Interviewer: What surface of the target does the binder cover?

Designer: A stretch of beta strands and adjoining loops on a single-stranded DNA-binding protein from an unclassified Demequina, mixing aromatic, aliphatic and charged side chains. Every structure and outcome here is a computed prediction, with no binding measurements behind it.

Interviewer: The target sequence, possibly one domain of the protein, is: MGRIGPGEETESHMAYIATGRVATEPELASADDGVEICTFRLAATRLDRCGNPQTEWFMVRLHGDDAAVARDTIAKGADVVATGTLRPVPGESRMLIDGASVALSG

The starting binder, a nanobody numbered sequentially along its chain, is: QVQLVESGGGLVQAGGSLRLSCVVSGSTFNSNFKGWYRQAPGKQRELVAAIIGGDTTYYVDSVKGRFTISKDNAKKTVYLQMNSLKPEDTADYFCNLGVDPDTGEEVWGQGTQVTVSS

Modelled complex:
Amino acid sequence: MGRIGPGEETESHMAYIATGRVATEPELASADDGVEICTFRLAATRLDRCGNPQTEWFMVRLHGDDAAVARDTIAKGADVVATGTLRPVPGESRMLIDGASVALSG
Amino acid sequence: QVQLVESGGGLVQAGGSLRLSCVVSGSTFNSNFKGWYRQAPGKQRELVAAIIGGDTTYYVDSVKGRFTISKDNAKKTVYLQMNSLKPEDTADYFCNLGVDPDTGEEVWGQGTQVTVSS
């Protein structure tokens, strides 16, 4: 069970919770070891201190049974909460929420 | 149009310090993501430090305790304070405000070169 919250982990693993809207259709794929992987983009919108909406974009990746369930149950436009490990994506400016657990919030 | 201009790079001896600045123009500075990346020749660009969700800081393991990311909203500027520099910190450094979730586009500046000599 990973930690949830900002700045708690040192070195390589940071638990993170993002609330937002699914921005792309979830895509299901199989890795070489047969484990299913589902990915989609998440648009997380929060108000800043001045009340202005600000959006931050994440990639979300689910594994195994959670990936298959997500492909079947989550669609573009859905409001969700994604919880997982925050990782940089090599060569890209976006962050990844990996090993995610995703729940519909609407 | 968003424009990002990095500055503050240069040649420095190992153990030295530099402060990088990234001035943002053309749109709101208030994005929830602000990041510093670096790229050495022949390598992929890597995230070095970030402010995520407006308040959470991330540092790659190799710079923890040595680098500090910060921002000044009034000056629309993101900073990277780099202390105890090592030769392996040599790279082009870039700031970025993340990927536009509507278009999938991202904006990069020209970068600022940091060279750390032994």

We call the best design so far the incumbent. Were the binder to carry I52N, in CDR2, how would it fare?

Designer: Likely worse than the starting design, our first incumbent. The substitution trades a hydrophobic side chain for a polar amide, but neither design settles into a reliable pose, so contacts cannot explain the result.

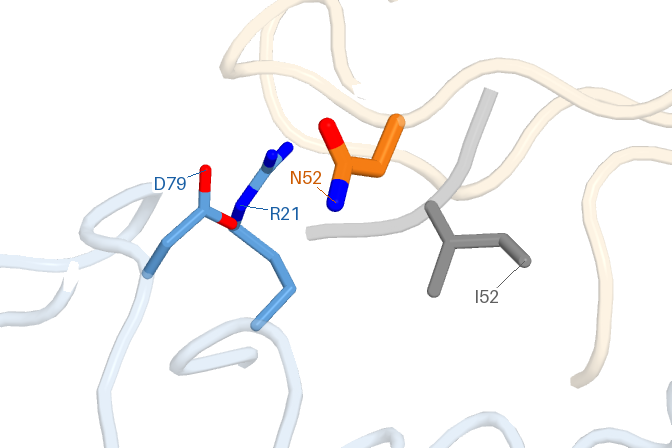
I52N near target Arg21 and Asp79, with the old binder laid onto the new pose, the old side chain gray, the new one orange and target residues blue. Here and below, any dashes link polar atoms that lie close in one sampled model; the text goes by what most predictions agree on, which may be fewer bonds.

Interviewer: Does N32I, in CDR1, improve, impair or maintain binding?

Designer: It likely impairs it. Here an amide gives way to a branched hydrocarbon, and the binder's placement stays uncertain.

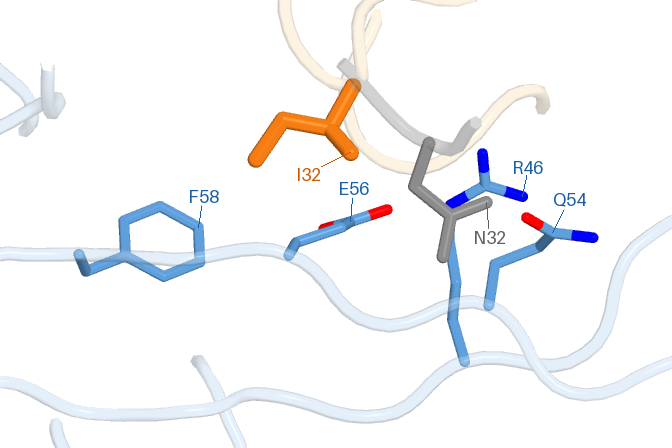
N32I with target Arg46, Gln54, Glu56 and Phe58.

Interviewer: Does G53A, in CDR2, strengthen or weaken the complex?

Designer: It is predicted to weaken it. Alanine adds a methyl group and restricts the backbone, though without a dependable pose I cannot say whether either matters.

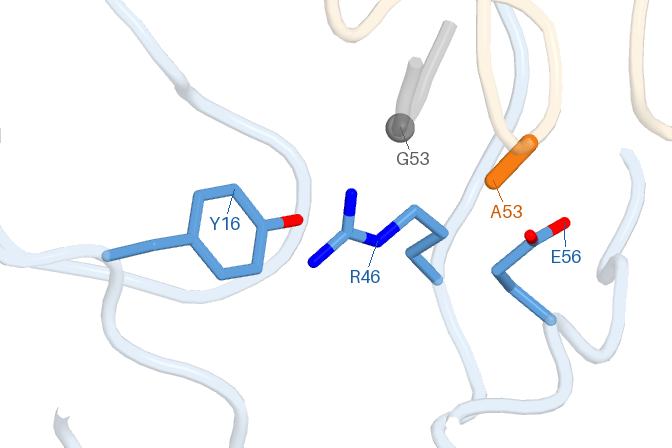
G53A with target Tyr16, Arg46 and Glu56.

Interviewer: With N30D, in CDR1, would you call the binder stronger or weaker?

Designer: Weaker, by prediction. The side chain keeps its shape and gains a negative charge, but there is still no trustworthy interface to interpret.

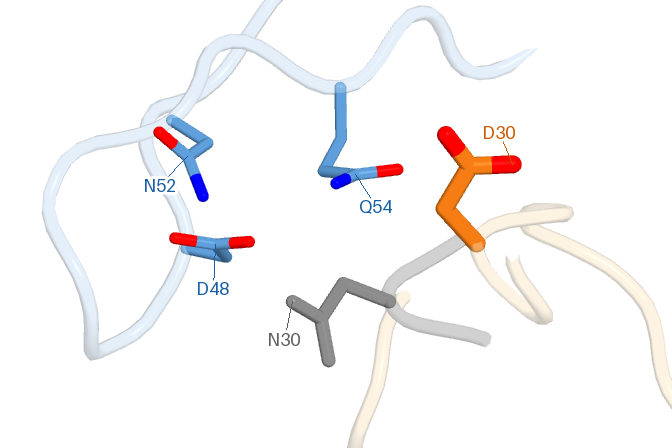
N30D with target Asp48, Asn52 and Gln54.

Interviewer: Does the T56L mutant, in CDR2, lose affinity?

Designer: Yes, it is expected to. Leucine removes a hydroxyl and adds bulk, and the pose remains unresolved. The starting design is still the incumbent.

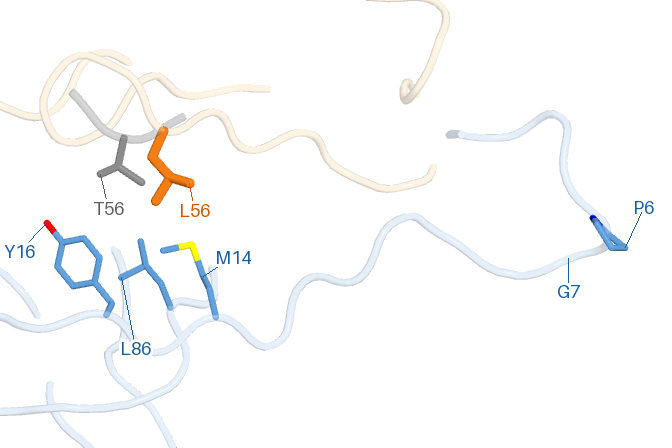
T56L with target Pro6, Gly7, Met14, Tyr16 and Leu86.

Interviewer: How would I52V fare against the incumbent?

Designer: Likely better, and this mutant becomes the incumbent. Where Ile52 gave no clear pose, the binder's Val52 nestles against the target's Tyr16, Phe58, Leu86 and Met95, a hydrophobic patch on the strands. Valine is isoleucine less one carbon, so I infer that space is tight. Asparagine is also compact, but its polarity would suit this patch poorly.

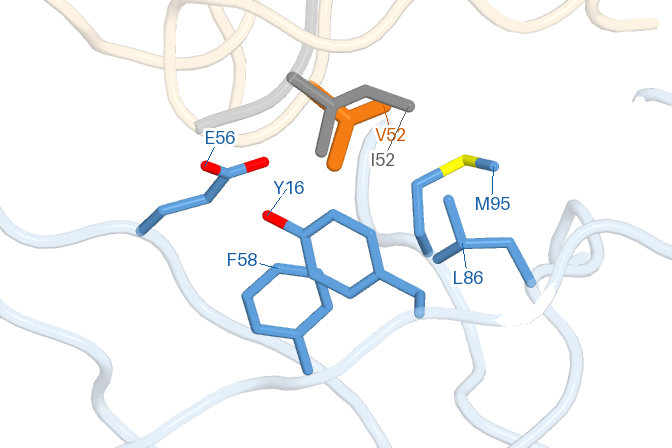
I52V with target Tyr16, Glu56, Phe58, Leu86 and Met95.

Interviewer: What is your estimate for V52K?

Designer: It likely impairs binding severely. Valine's packing against the patch gives way to an uncertain pose. A long, charged side chain is plausibly a poor match for a snug, oily site.

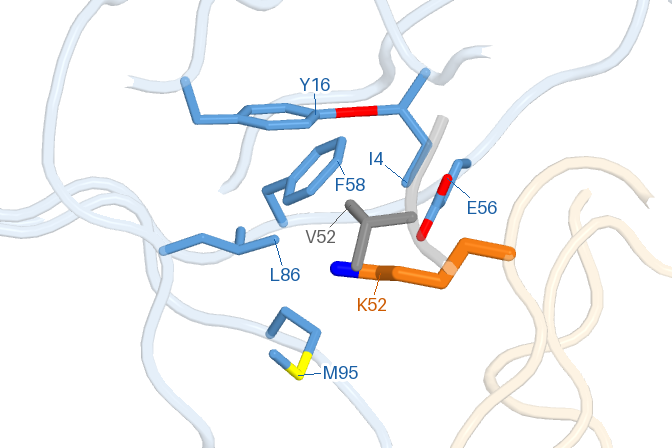
V52K with target Ile4, Tyr16, Glu56, Phe58, Leu86 and Met95.

Interviewer: Does V52M strengthen or weaken the complex?

Designer: It weakens it greatly in the prediction, and again the defined pose disappears. Methionine is hydrophobic but longer than valine. Taken with isoleucine, that suggests size and shape matter here as well as greasiness. Val52 stays.

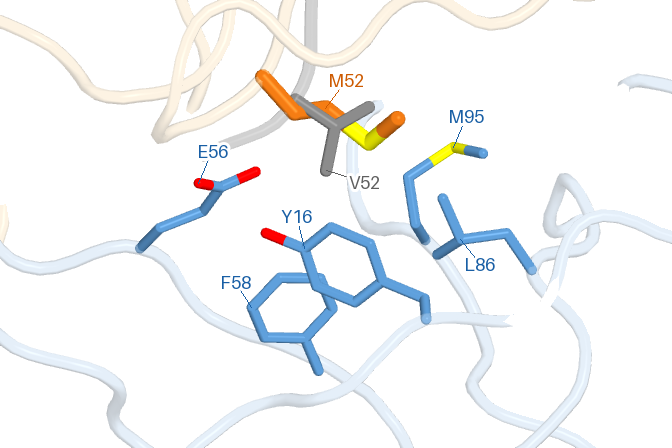
V52M laid onto the earlier design's pose, with target Tyr16, Glu56, Phe58, Leu86 and Met95.

Interviewer: Would T56K make a stronger or weaker binder?

Designer: A much weaker one, as modelled. The binder's Thr56 rests against the target's Met14 and Tyr16, beside the hydrophobic patch, and with lysine the binder has no convincing placement. Leucine also fared worse here, on the starting design, so extra length may be the shared problem.

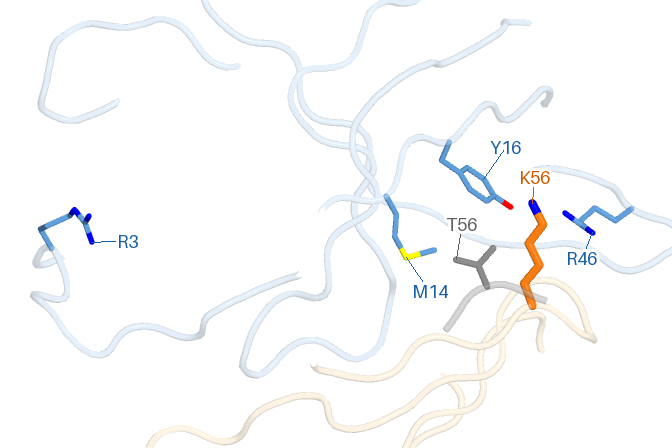
T56K with target Arg3, Met14, Tyr16 and Arg46.

Interviewer: Does N30D lose affinity when made alongside Val52?

Designer: No, predicted affinity is about preserved. The binder's Asn30 only grazes the target's Asp48 and Gln54. Aspartate puts a negative charge near Asp48, which should repel, but so light a contact may leave room to adjust. With no gain, the incumbent keeps Asn30.

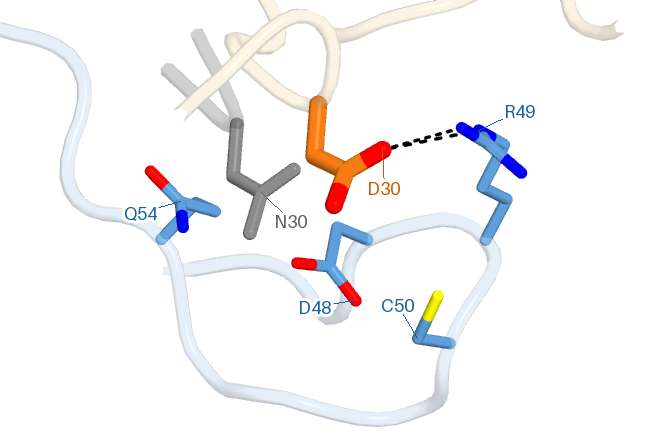
N30D with target Asp48, Arg49, Cys50 and Gln54.

Interviewer: Were the binder to carry Y59K, in CDR2, how would it fare?

Designer: Likely on par with the incumbent. Neither tyrosine nor lysine makes lasting contact with the target, which probably explains why so large a chemical change matters so little. Tyr59 stays.

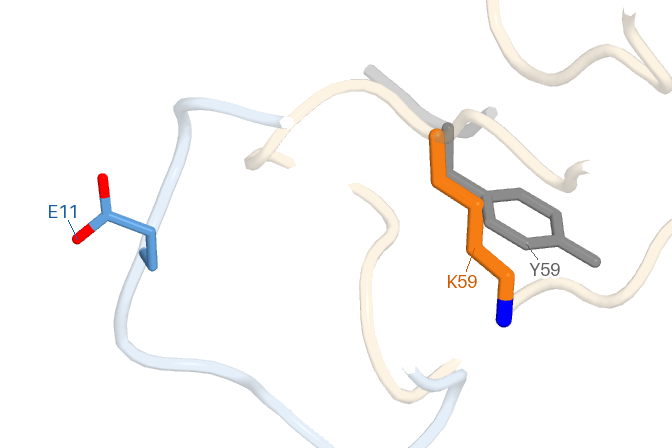
Y59K with target Glu11.

Interviewer: Does G54P, in CDR2, improve, impair or maintain binding?

Designer: It likely impairs it badly. The binder's Gly54 merely brushes the target's Glu56, yet proline leaves the whole pose in doubt. My inference is that the loop needs a backbone shape that glycine allows and proline's ring forbids.

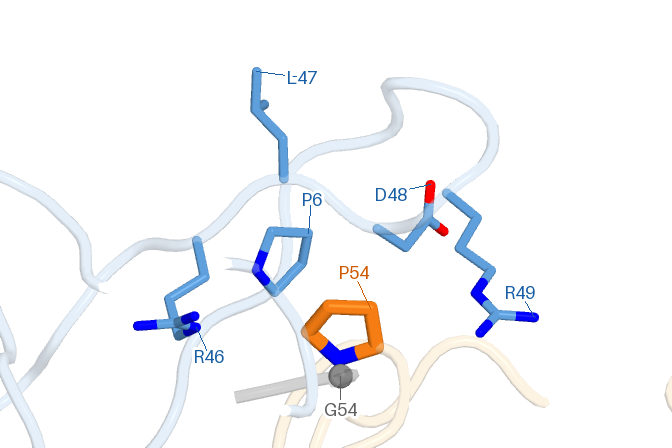
G54P with target Pro6, Arg46, Leu47, Asp48 and Arg49.

Interviewer: Does P101D, in CDR3, strengthen or weaken the complex?

Designer: It is predicted to strengthen it greatly. The binder's Pro101 lies against the target's Thr55 and Trp57. Aspartate keeps the contact with Trp57 and reaches Arg41 and Arg94, forming salt bridges with both, while the binder's neighboring Asp102 also comes to rest on Trp57. A carboxylate complements those positive charges as proline cannot, which is the likely source of the gain. The incumbent now carries I52V and P101D.

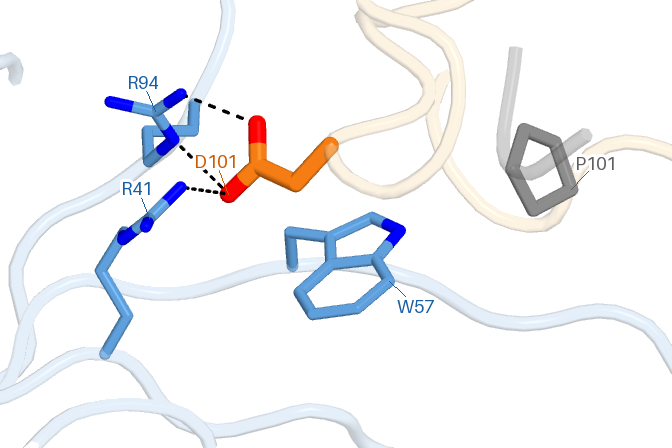
P101D with target Arg41, Trp57 and Arg94, the old binder laid onto the new pose.

Interviewer: If N96S were made, at the base of CDR3, would the binder be stronger or weaker?

Designer: Stronger, by prediction, and the substitution is carried forward. The binder's Asn96 makes only glancing contact with the target's Ser93, whereas Ser96 hydrogen-bonds to it. Other bonds appear along that target loop: the binder's Tyr37 to the backbone of Glu92, and its Glu106 to the backbone of Ser93, which also pairs with the backbone of the binder's Val99. The shorter side chain seems to let the loop seat more closely.

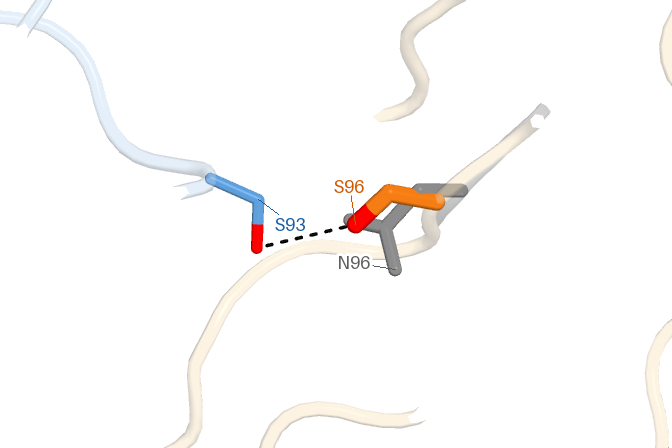
N96S with target Ser93.

Interviewer: Does the T56R mutant lose affinity?

Designer: Yes, the prediction is a loss. In this incumbent, Thr56 leans on the target's Tyr16. Arginine keeps that contact, adds Met14 and hydrogen-bonds to the backbone of Ala15. The binder's Tyr58 also reaches Met14, and its Asp61 bonds to Ser12.

However, the binder's Val52 loses the target's Met95, Ser96 loses its bond to Ser93, and Tyr37 switches from the backbone of Glu92 to that of Ser93. I infer that the long side chain shifts the binder, trading central contacts for peripheral ones. Thr56 stays.

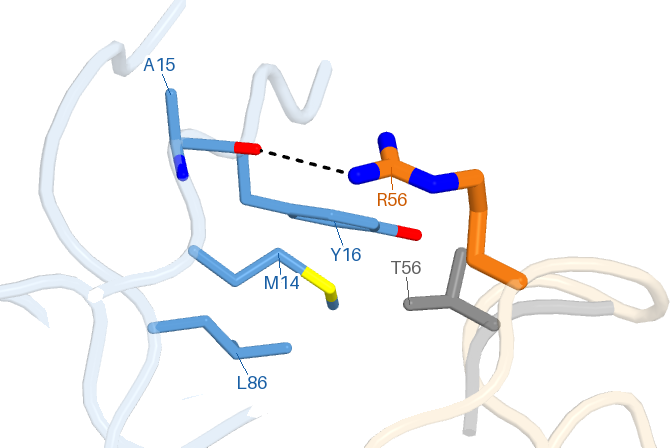
T56R with target Met14, Ala15, Tyr16 and Leu86.

Interviewer: How would D101Q fare against the incumbent?

Designer: Likely far worse. The binder's Asp101 forms salt bridges with the target's Arg41 and Arg94 and sits against Trp57, while glutamine offers just a hydrogen bond to the backbone of Thr55. Nearby, the binder's Ser96 and Val99 lose hydrogen bonds to Ser93, and Val99 comes away from Arg94. Proline and glutamine are both neutral and both trail aspartate, which points to charge, although glutamine's extra length may contribute.

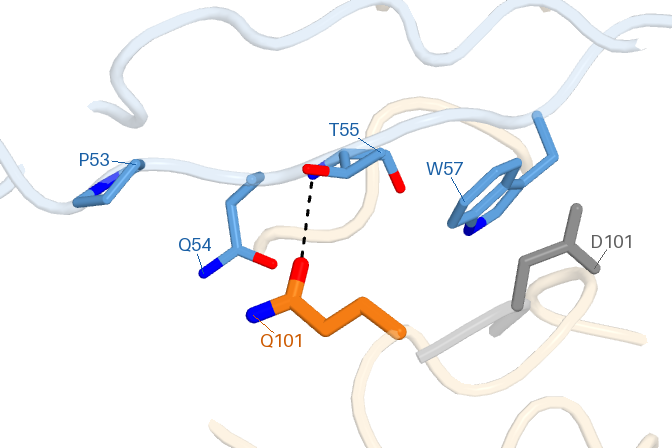
D101Q with target Pro53, Gln54, Thr55 and Trp57, the old binder laid onto the new pose.

Interviewer: Which design comes out best overall?

Designer: The one combining I52V, N96S and P101D. It is predicted to bind far better than the starting design, with a confidently modelled interface. Its sequence is: QVQLVESGGGLVQAGGSLRLSCVVSGSTFNSNFKGWYRQAPGKQRELVAAIVGGDTTYYVDSVKGRFTISKDNAKKTVYLQMNSLKPEDTADYFCSLGVDDDTGEEVWGQGTQVTVSS

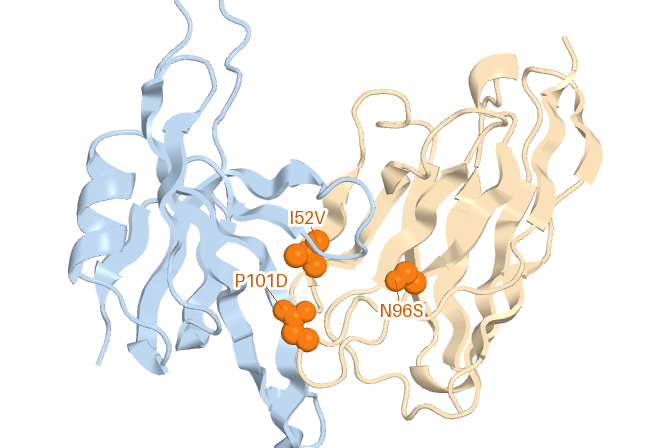
The whole final complex, with the target pale blue, the binder pale orange and the side chains that differ from the start as orange spheres.

Interviewer: So what does this target want from a binder?

Designer: The predictions favor three features. The first is a small, branched hydrophobic side chain at binder position 52, fitted against the target's Tyr16, Phe58, Leu86 and Met95, with the binder's Leu47 and Tyr58 extending the packing to Pro88. The second is a short acidic side chain at 101, meeting the target's Arg41 and Arg94 beside Trp57. The third is a small hydroxyl at 96, joining the binder's Tyr37, Val99 and Glu106 in hydrogen-bonding to the target loop at Glu92 and Ser93.

They also favor keeping Thr56, Gly53 and Gly54 in CDR2 and Asn32 in CDR1. In the best design, the backbone of Gly53 bonds to the target's Arg46 and Glu56, and Asn32 bonds to the backbone of Gln54, though both positions were varied only while the pose was uncertain. Position 59 looks tolerant, while aspartate at 30 brings no benefit. The predictions argue against longer or polar side chains at 52, long ones at 56, proline at 54, and giving up the negative charge at 101.